The target is an HTH hxlR-type domain-containing protein from Archaea.

Target sequence: MVSERNNKKNYQCPVEATLDVIGGKWKPLILWQLRGEKLRFSGLRQNMQGISPKMLTKQLRELEADGLVFREVYPEIPPRVEYSLTEFGKTVIPVLEALCEWGNGYLGRECILGKNEGAKTSERLSQ

Starting minibinder sequence: SPQMEEERGWRAFLSLFDEVTEYLRNGEIAKAQALLNEVKANFTDEDYEEEIADFQLVIDAYAQ

The predicted pose of the binder on its target:
């Protein structure tokens, strides 16, 4: 854990530290997608409609700096770059699952993390 | 709008890297380096730094 990068803050509530590391619209979605597989930048962006390349780059750099994501570069033509969870990053997945479970209960339906579509009760993304 | 500018920049960025890739596939290392240097000069936003570095790594590997 690289809590030392955040140790310049004195958190009163640990939830605040959690939100600093994995909060926001995009970081939970990135981490969720990387559960169980490596993905390239384009693969992440394809699954996250509406995220700009600049924003995705920023999010990935922060996740890497916090020790949750690993960026691997293979010197092929063109370079192959893959993102994956570190061992520390994998420890966040149960937290995201808990958020999804709570959200599912709130919505009265099957929840996918980061996708609460405007579709409707009987036509939710679980199809 | 900022979103339209960003998307236009992204497309131009990808197109130039396609050309660098083609030079590398053809063994034209000097041309690949020259074009990458042009990319560095025209795409100075920090968002592009990592991909530029990735291509430099490949060029360096094949310039040996």
């Amino acid at each position: 854990m690289v809590s030392e990068r955040n140790n310049k803050k004195n958190y009163q509530c640990p939830v605040e530290a959690t939100l600093d590391v994995i909060g926001g619209k995009w970081k939970p979605l990135i981490l969720w997608q990387l559960r169980g597989e490596k993905l390239r930048f384009s693969g992440l962006r394809q699954n996250m409609q509406g995220i700009s390349p600049k924003m995705l780059t920023k999010q990935l750099r922060e996740l890497e700096a916090d020790g949750l994501v690993f960026r691997e570069v293979y010197p092929e033509i063109p370079p192959r770059v893959e993102y994956s969870l570190t061992e520390f990053g994998k420890t966040v997945i149960p937290v995201l699952e808990a958020l999804c479970e709570w959200g599912n209960g709130y919505l009265g339906r099957e929840c996918i993390l980061g996708k609460n579509e405007g579709a409707k009760t009987s036509e939710r993304l679980s199809q | 709008s900022p979103q339209m500018e960003e998307e236009r920049g992204w497309r131009a960025f990808l197109s130039l890297f396609d050309e660098v890739t083609e030079y590398l596939r053809n063994g034209e290392i000097a041309k690949a380096q020259a074009l990458l240097n042009e990319v560095k000069a025209n795409f100075t936003d920090e968002d592009y730094e990592e991909e530029i570095a990735d291509f430099q790594l490949v060029i360096d590997a094949y310039a040996q």

All structures and outcomes here are computed rather than measured, with each edit judged by comparing predicted interfaces.

Step 1 puts isoleucine in place of Asp54, in the binder's third helix. In silico, affinity falls far below that of the starting design, which remains the incumbent, or best design so far. Asp54 forms a salt bridge with the target's Arg71 and rests against its Val73 and Pro79. Isoleucine might suit those nonpolar neighbours, but it cannot pair with arginine. The variant has no reliably predicted binding position, so the lost charge is only a likely cause.

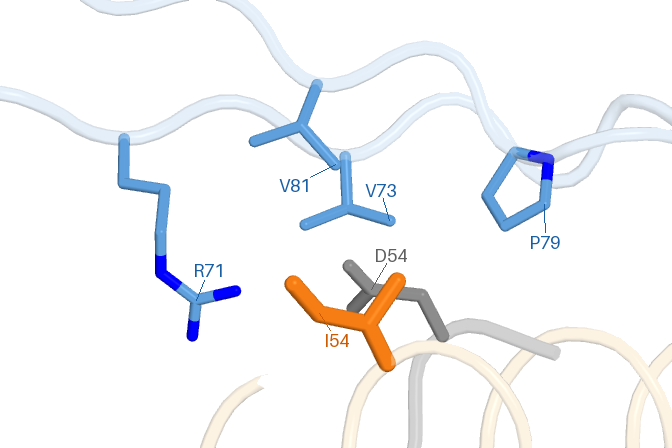
Isoleucine in place of Asp54, with the old side chain in gray, the new one in orange, and target residues Arg71, Val73, Pro79 and Val81 in blue. Here and below, any dashes link polar atoms that lie close in one sampled model; the discussion ignores those that don't recur across predictions.

Step 2 tries aspartate in place of Glu51, also in the third helix. The variant's predicted grip on the target is about as tight as before. Glu51 only grazes the target's Arg71, whereas aspartate forms a salt bridge with it. The binder's Glu50 and Asp54 already pair with that arginine, so another acidic partner may add little. The edit is set aside.

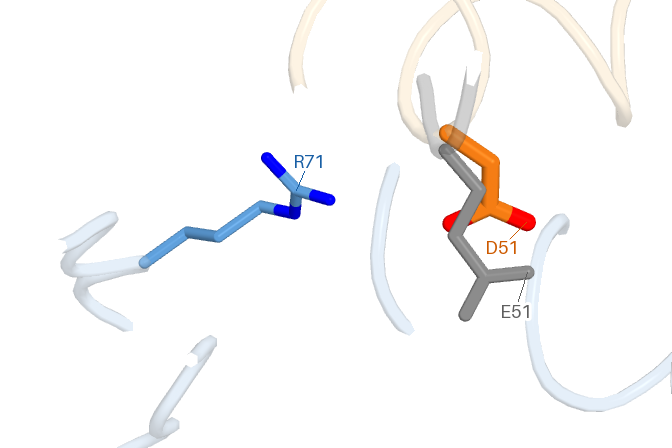
Aspartate in place of Glu51, beside the target's Arg71.

Step 3 puts valine in place of Asp47, near the start of the third helix. Its modelled binding far outperforms the incumbent's, and the edit is carried forward. Aspartate leans on the target's Lys54, while valine also reaches its Pro53 and Thr57. A small nonpolar side chain probably suits the carbon atoms of this patch and avoids the cost of stripping water from a carboxylate. Elsewhere, the binder's Glu46 and Glu49 gain salt bridges with the target's Arg61, and binder Val58 loses touch with target Glu76.

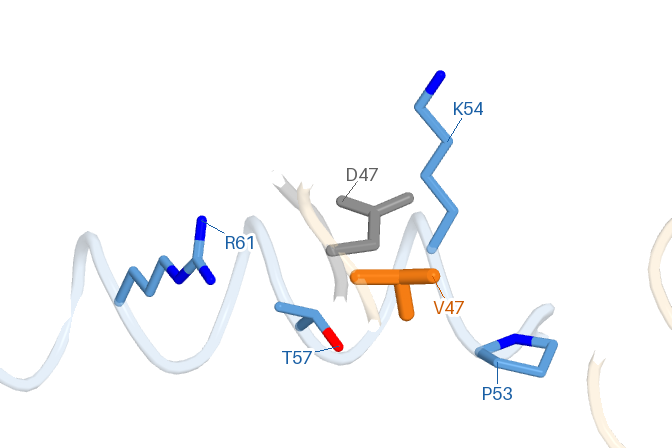
Valine in place of Asp47, with the target's Pro53, Lys54, Thr57 and Arg61.

Step 4 tests glutamine in place of Glu51, on the design now carrying Val47. Computed affinity is on par with the incumbent's, and Glu51 stays. Glutamine only brushes the target's Arg71 and Phe41, while binder Val58 regains contact with target Glu76. The charge at this marginal position seems to matter little.

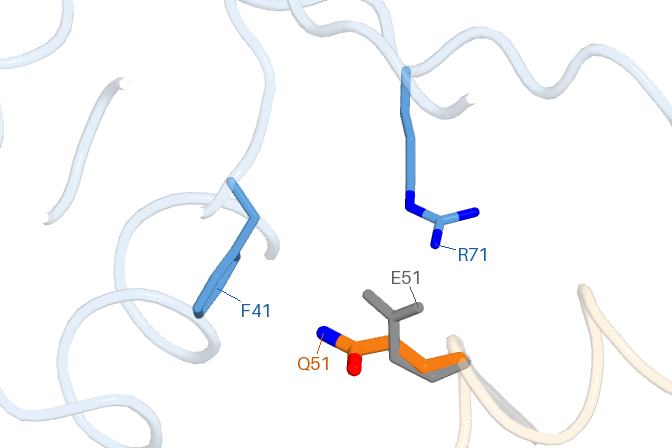
Glutamine in place of Glu51, with the target's Phe41 and Arg71.

Step 5 moves to the binder's first helix, with glutamine in place of Glu6. The predicted grip is looser than before, so the incumbent stands. Glu6 lies against the target's Pro53 and hydrogen-bonds to its Ser52 and the backbone of its Lys54. Glutamine merely rests on Lys54. These target residues sit where a helix begins, a place whose exposed backbone NH groups often favour a negative charge, which may explain why a neutral amide of similar shape falls short.

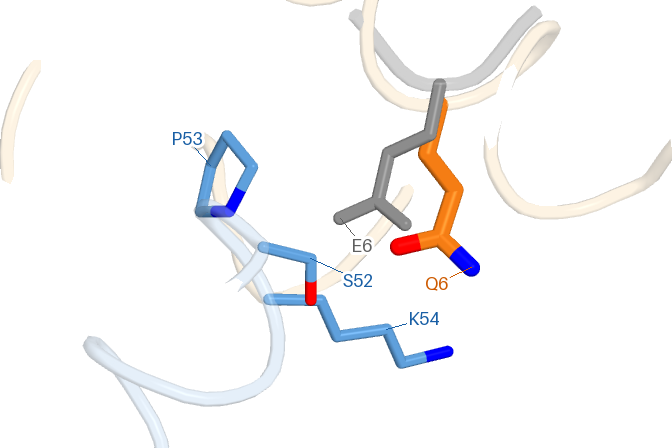
Glutamine in place of Glu6, with the target's Ser52, Pro53 and Lys54.

Step 6 puts tryptophan in place of Glu7, the next binder residue. Modelled binding underperforms the incumbent's by a wide margin, and the edit is dropped. Glu7 forms a salt bridge with the target's Arg45. Tryptophan instead spreads over target Arg45, Ser52 and Pro53, and binder Val58 again meets target Glu76. The broader contact apparently cannot repay the lost charge pair.

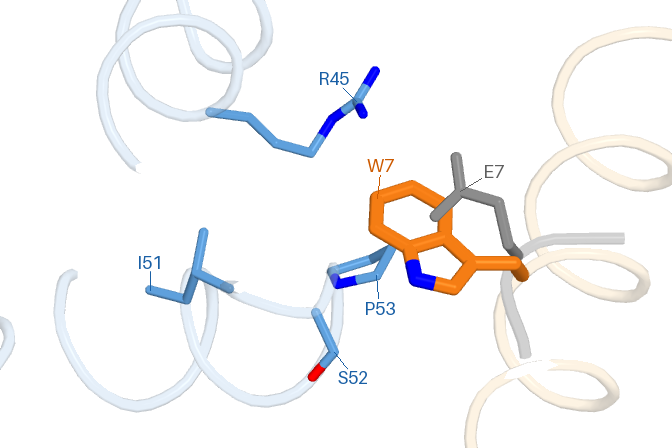
Tryptophan in place of Glu7, with the target's Arg45, Ile51, Ser52 and Pro53.

Step 7 tries methionine in place of Glu6. In silico, affinity declines relative to the incumbent, which is retained. Methionine reaches the target's Lys54 but reproduces none of glutamate's hydrogen bonding, suggesting that length and flexibility are not enough. Binder Val58 touches target Glu76 here too, without making up the difference.

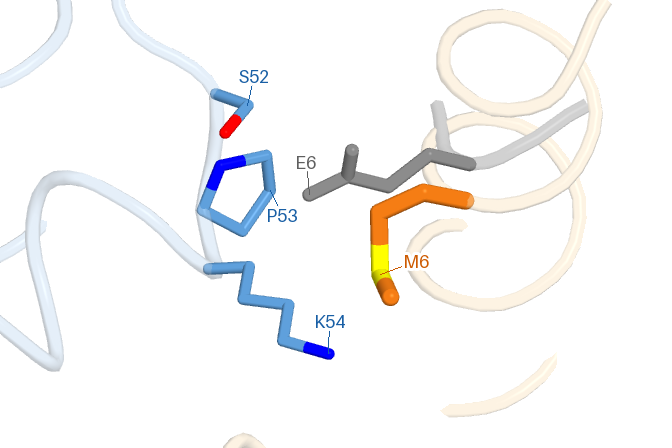
Methionine in place of Glu6, near the target's Ser52, Pro53 and Lys54.

Step 8 tests leucine in place of Glu6. The modelled grip is far looser than before, and glutamate stays. Leucine only skims the target's Ser52, giving up both the hydrogen bonds and the contact with its Pro53. The contact between binder Val58 and target Glu76 reappears, so it is evidently a poor guide to the outcome.

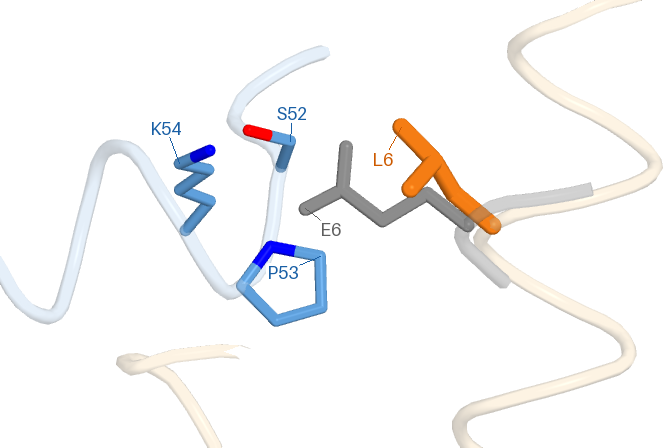
Leucine in place of Glu6, with the target's Ser52, Pro53 and Lys54.

Step 9 puts isoleucine in place of Glu6. Predicted binding falls far short of the incumbent's, and the edit is discarded. Isoleucine sits against the target's Lys54, and binder Val58 against target Glu76, but the hydrogen bonds are gone. Their loss is the probable cause, although the contacts do not explain why isoleucine fares worse than methionine.

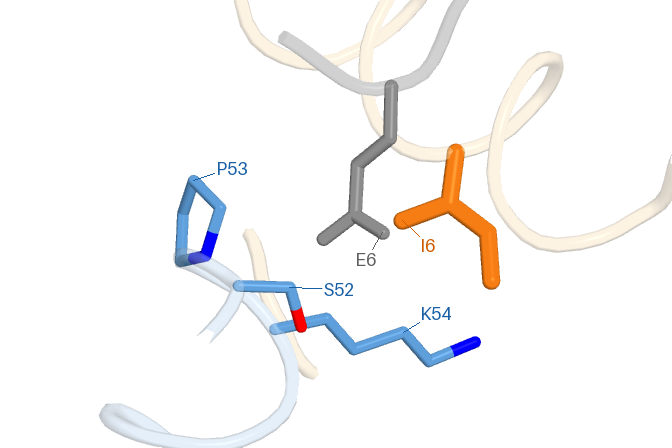
Isoleucine in place of Glu6, beside the target's Ser52, Pro53 and Lys54.

Step 10 tries proline in place of Glu51, in the third helix. Computed affinity improves over the incumbent's, and Pro51 is carried forward with Val47. Both side chains make only glancing contact with the target's Arg71, so the contacts do not explain the gain. Proline restricts the backbone and usually disturbs a helix. A helpful change in local shape is possible here, but remains a guess.

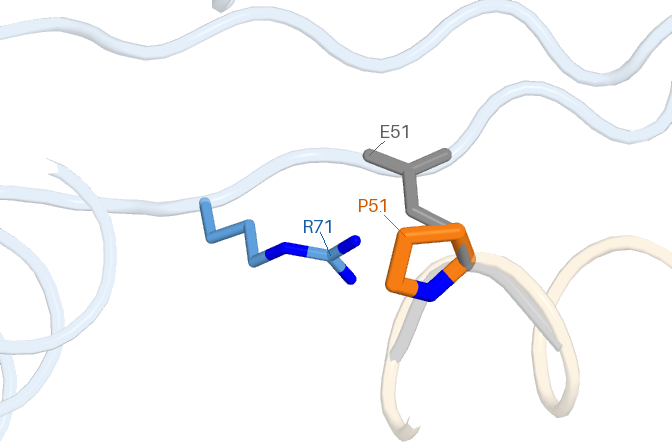
Proline in place of Glu51, beside the target's Arg71.

Step 11 puts leucine in place of Asp54. The predicted grip is much looser than before, so Asp54 stays. Leucine keeps the contacts with the target's Val73 and Pro79 but loses the salt bridge to its Arg71. Farther away, binder Thr21 parts from target Ile77, binder Arg25 loses its hydrogen bond to that residue's backbone, and binder Asp45 no longer nestles against target Lys54. Together with step 1, this suggests that the salt bridge helps seat the whole binder.

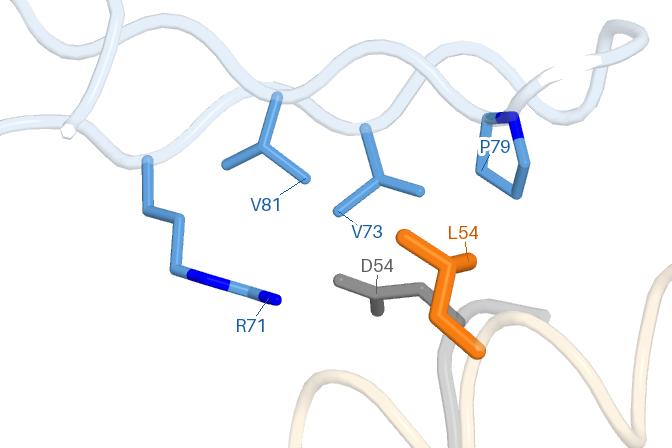
Leucine in place of Asp54, with the target's Arg71, Val73, Pro79 and Val81.

Step 12 tests tyrosine in place of Val58, a turn further along the third helix. Modelled binding greatly underperforms the incumbent's, and valine is kept. Valine fits against Pro75 and Pro79 in a target loop. Tyrosine touches that loop's Pro75, Glu76 and Ile77 but gives up Pro79, so its ring may be too large to settle where valine does.

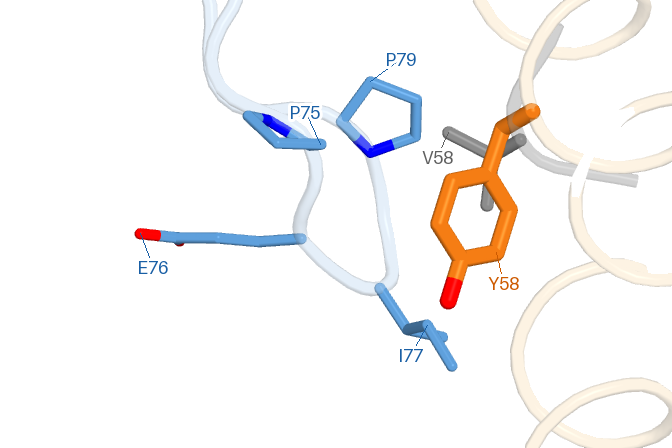
Tyrosine in place of Val58, with the target's Pro75, Glu76, Ile77 and Pro79.

Step 13 returns to leucine in place of Glu6, now with Pro51 in the binder. In silico, affinity declines relative to the incumbent, though less steeply than in step 8, and the edit is dropped. Leucine again trades the hydrogen bonds to the target's Ser52 and Lys54 for a faint touch on Ser52. The preference for glutamate holds in both backgrounds.

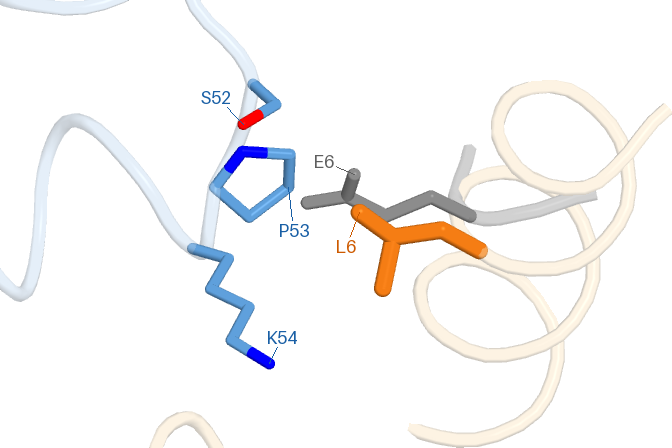
Leucine in place of Glu6, near the target's Ser52, Pro53 and Lys54.

Step 14 puts tryptophan in place of Thr21, in the first helix. The computed grip is far looser than before, and the incumbent stands. Threonine tucks against Ile77 and Pro78 of the target loop, whereas the tryptophan variant cannot be placed on the target with confidence. Crowding is a plausible cause, but there are no dependable new contacts to confirm it.

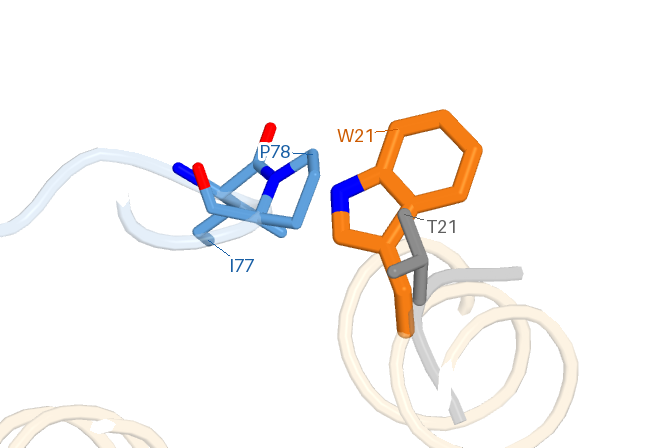
Tryptophan in place of Thr21, with the target's Ile77 and Pro78.

Step 15 tries aspartate in place of Glu50, in the third helix. Predicted binding parallels the incumbent's, so Glu50 stays. Glutamate forms salt bridges with the target's Arg61 and Arg71 but lies near its like-charged Glu64. The shorter aspartate keeps the Arg61 bridge and avoids Glu64, while touching Arg71 without a bridge. Binder Glu46 also loses its backbone hydrogen bond to target Arg61. Reduced repulsion and reduced attraction may roughly cancel.

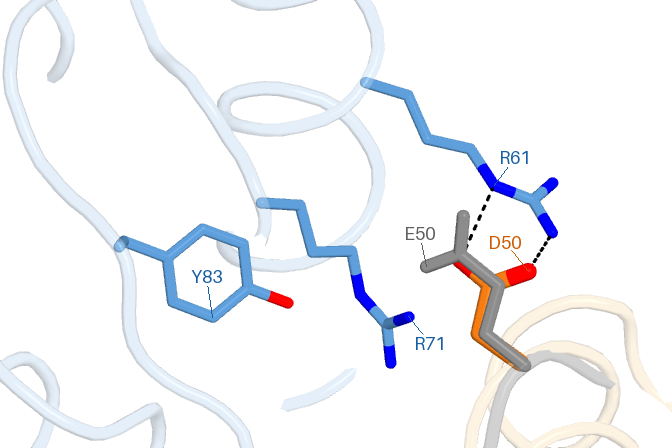
Aspartate in place of Glu50, with the target's Arg61, Arg71 and Tyr83.

Step 16 tests leucine in place of Phe17, in the first helix. Computed affinity improves over the incumbent's, and Leu17 joins Val47 and Pro51. Neither side chain makes lasting contact with the target, and binder Arg25 loses its hydrogen bond to the backbone of target Ile77, so the contacts leave the gain unexplained. Leucine may act indirectly, by changing how the binder's helices fit together.

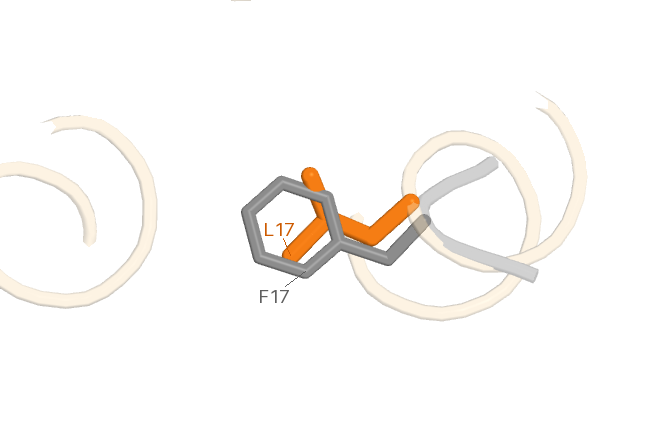
Leucine in place of Phe17, with no target residue near enough to be drawn.

Step 17 puts histidine in place of Glu49, in the third helix. The modelled grip is no tighter or looser than before, and the edit is not kept. Glutamate's salt bridge with the target's Arg61 gives way to a slight touch from histidine. That bridge may be dispensable because the binder's Glu46 and Glu50 also pair with Arg61.

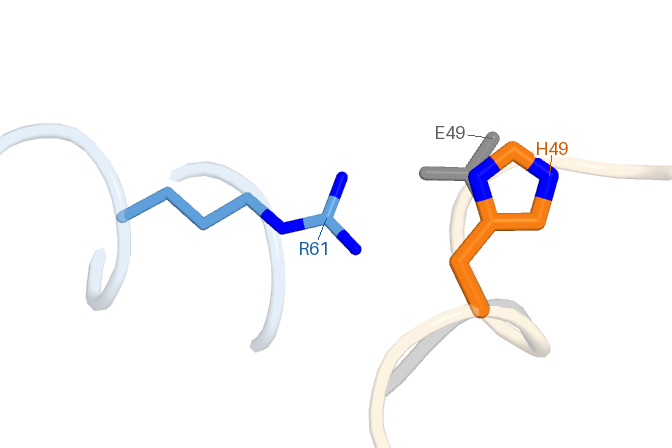
Histidine in place of Glu49, beside the target's Arg61.

Step 18 tries aspartate in place of Glu46, at the start of the third helix. Predicted binding roughly matches the incumbent's, so Glu46 remains. Aspartate preserves both the salt bridge and the backbone hydrogen bond to the target's Arg61. Binder Val47 picks up contact with target Thr57, while binder Glu49 loses its bridge to Arg61. Binder Glu50 loses its bridge to target Arg71 but escapes target Glu64. These shifts appear to balance.

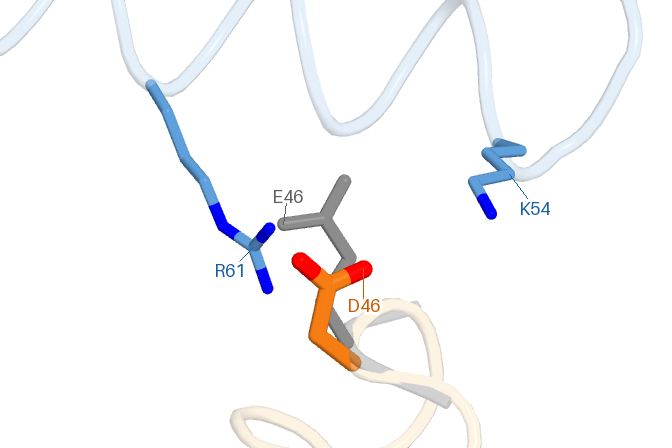
Aspartate in place of Glu46, with the target's Lys54 and Arg61.

Step 19 puts tryptophan in place of Arg25, late in the first helix. In silico, affinity is on par with the incumbent's, and arginine is retained. Arg25 scarcely reaches the target's Ile77 and Pro78, whereas tryptophan lies against both and hydrogen-bonds to the Ile77 backbone. The contacts do not reveal why this closer fit brings no benefit.

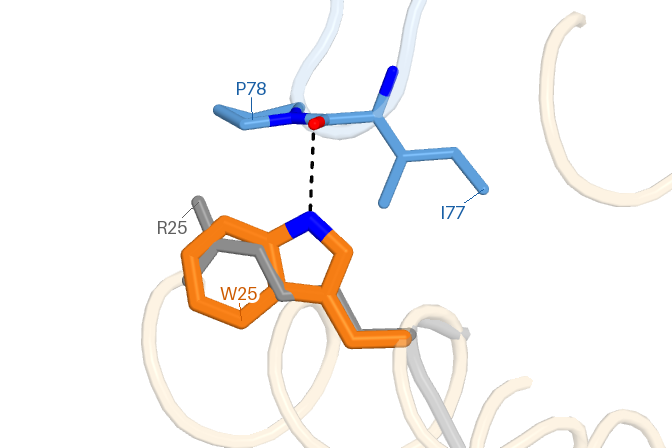
Tryptophan in place of Arg25, with the target's Ile77 and Pro78.

The best design overall is the incumbent from step 16, with leucine in place of Phe17, valine in place of Asp47 and proline in place of Glu51. Its interface is modelled with confidence, and it is predicted to bind far better than the starting design.

Final sequence: SPQMEEERGWRAFLSLLDEVTEYLRNGEIAKAQALLNEVKANFTDEVYEEPIADFQLVIDAYAQ

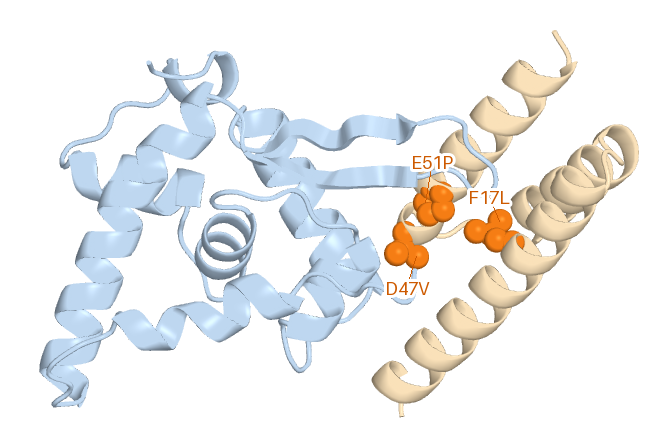
The whole final complex, with the target in pale blue, the binder in pale orange and the side chains that differ from the start as orange spheres.

Against this target, the predictions favour a binder with well-placed acidic side chains: Glu6 to hydrogen-bond with the target's Ser52 and Lys54 backbone, Glu7 to pair with its Arg45, and Asp54 to pair with its Arg71. The acidic cluster facing target Arg61 is more forgiving, accepting aspartate at binder position 46 or 50, or histidine at 49, each tried alone.

On the target's nonpolar patches, the predictions favour compact side chains: binder Val47 against target Pro53 and Lys54, and binder Thr21 and Val58 against the target loop from Pro75 to Pro79. The binder's Leu24, Phe55 and Tyr62 also line that loop, and its Trp10 covers target Phe41 and Pro53, though no step tests these positions. The binder's Leu17 and Pro51 are favoured despite little or no direct contact.

The predictions argue against uncharged replacements at binder positions 6, 7 and 54, aspartate at 47, and bulky aromatic rings at 21 and 58. Extra contacts alone, as with aspartate at 51 or tryptophan at 25, are no assurance of tighter predicted binding.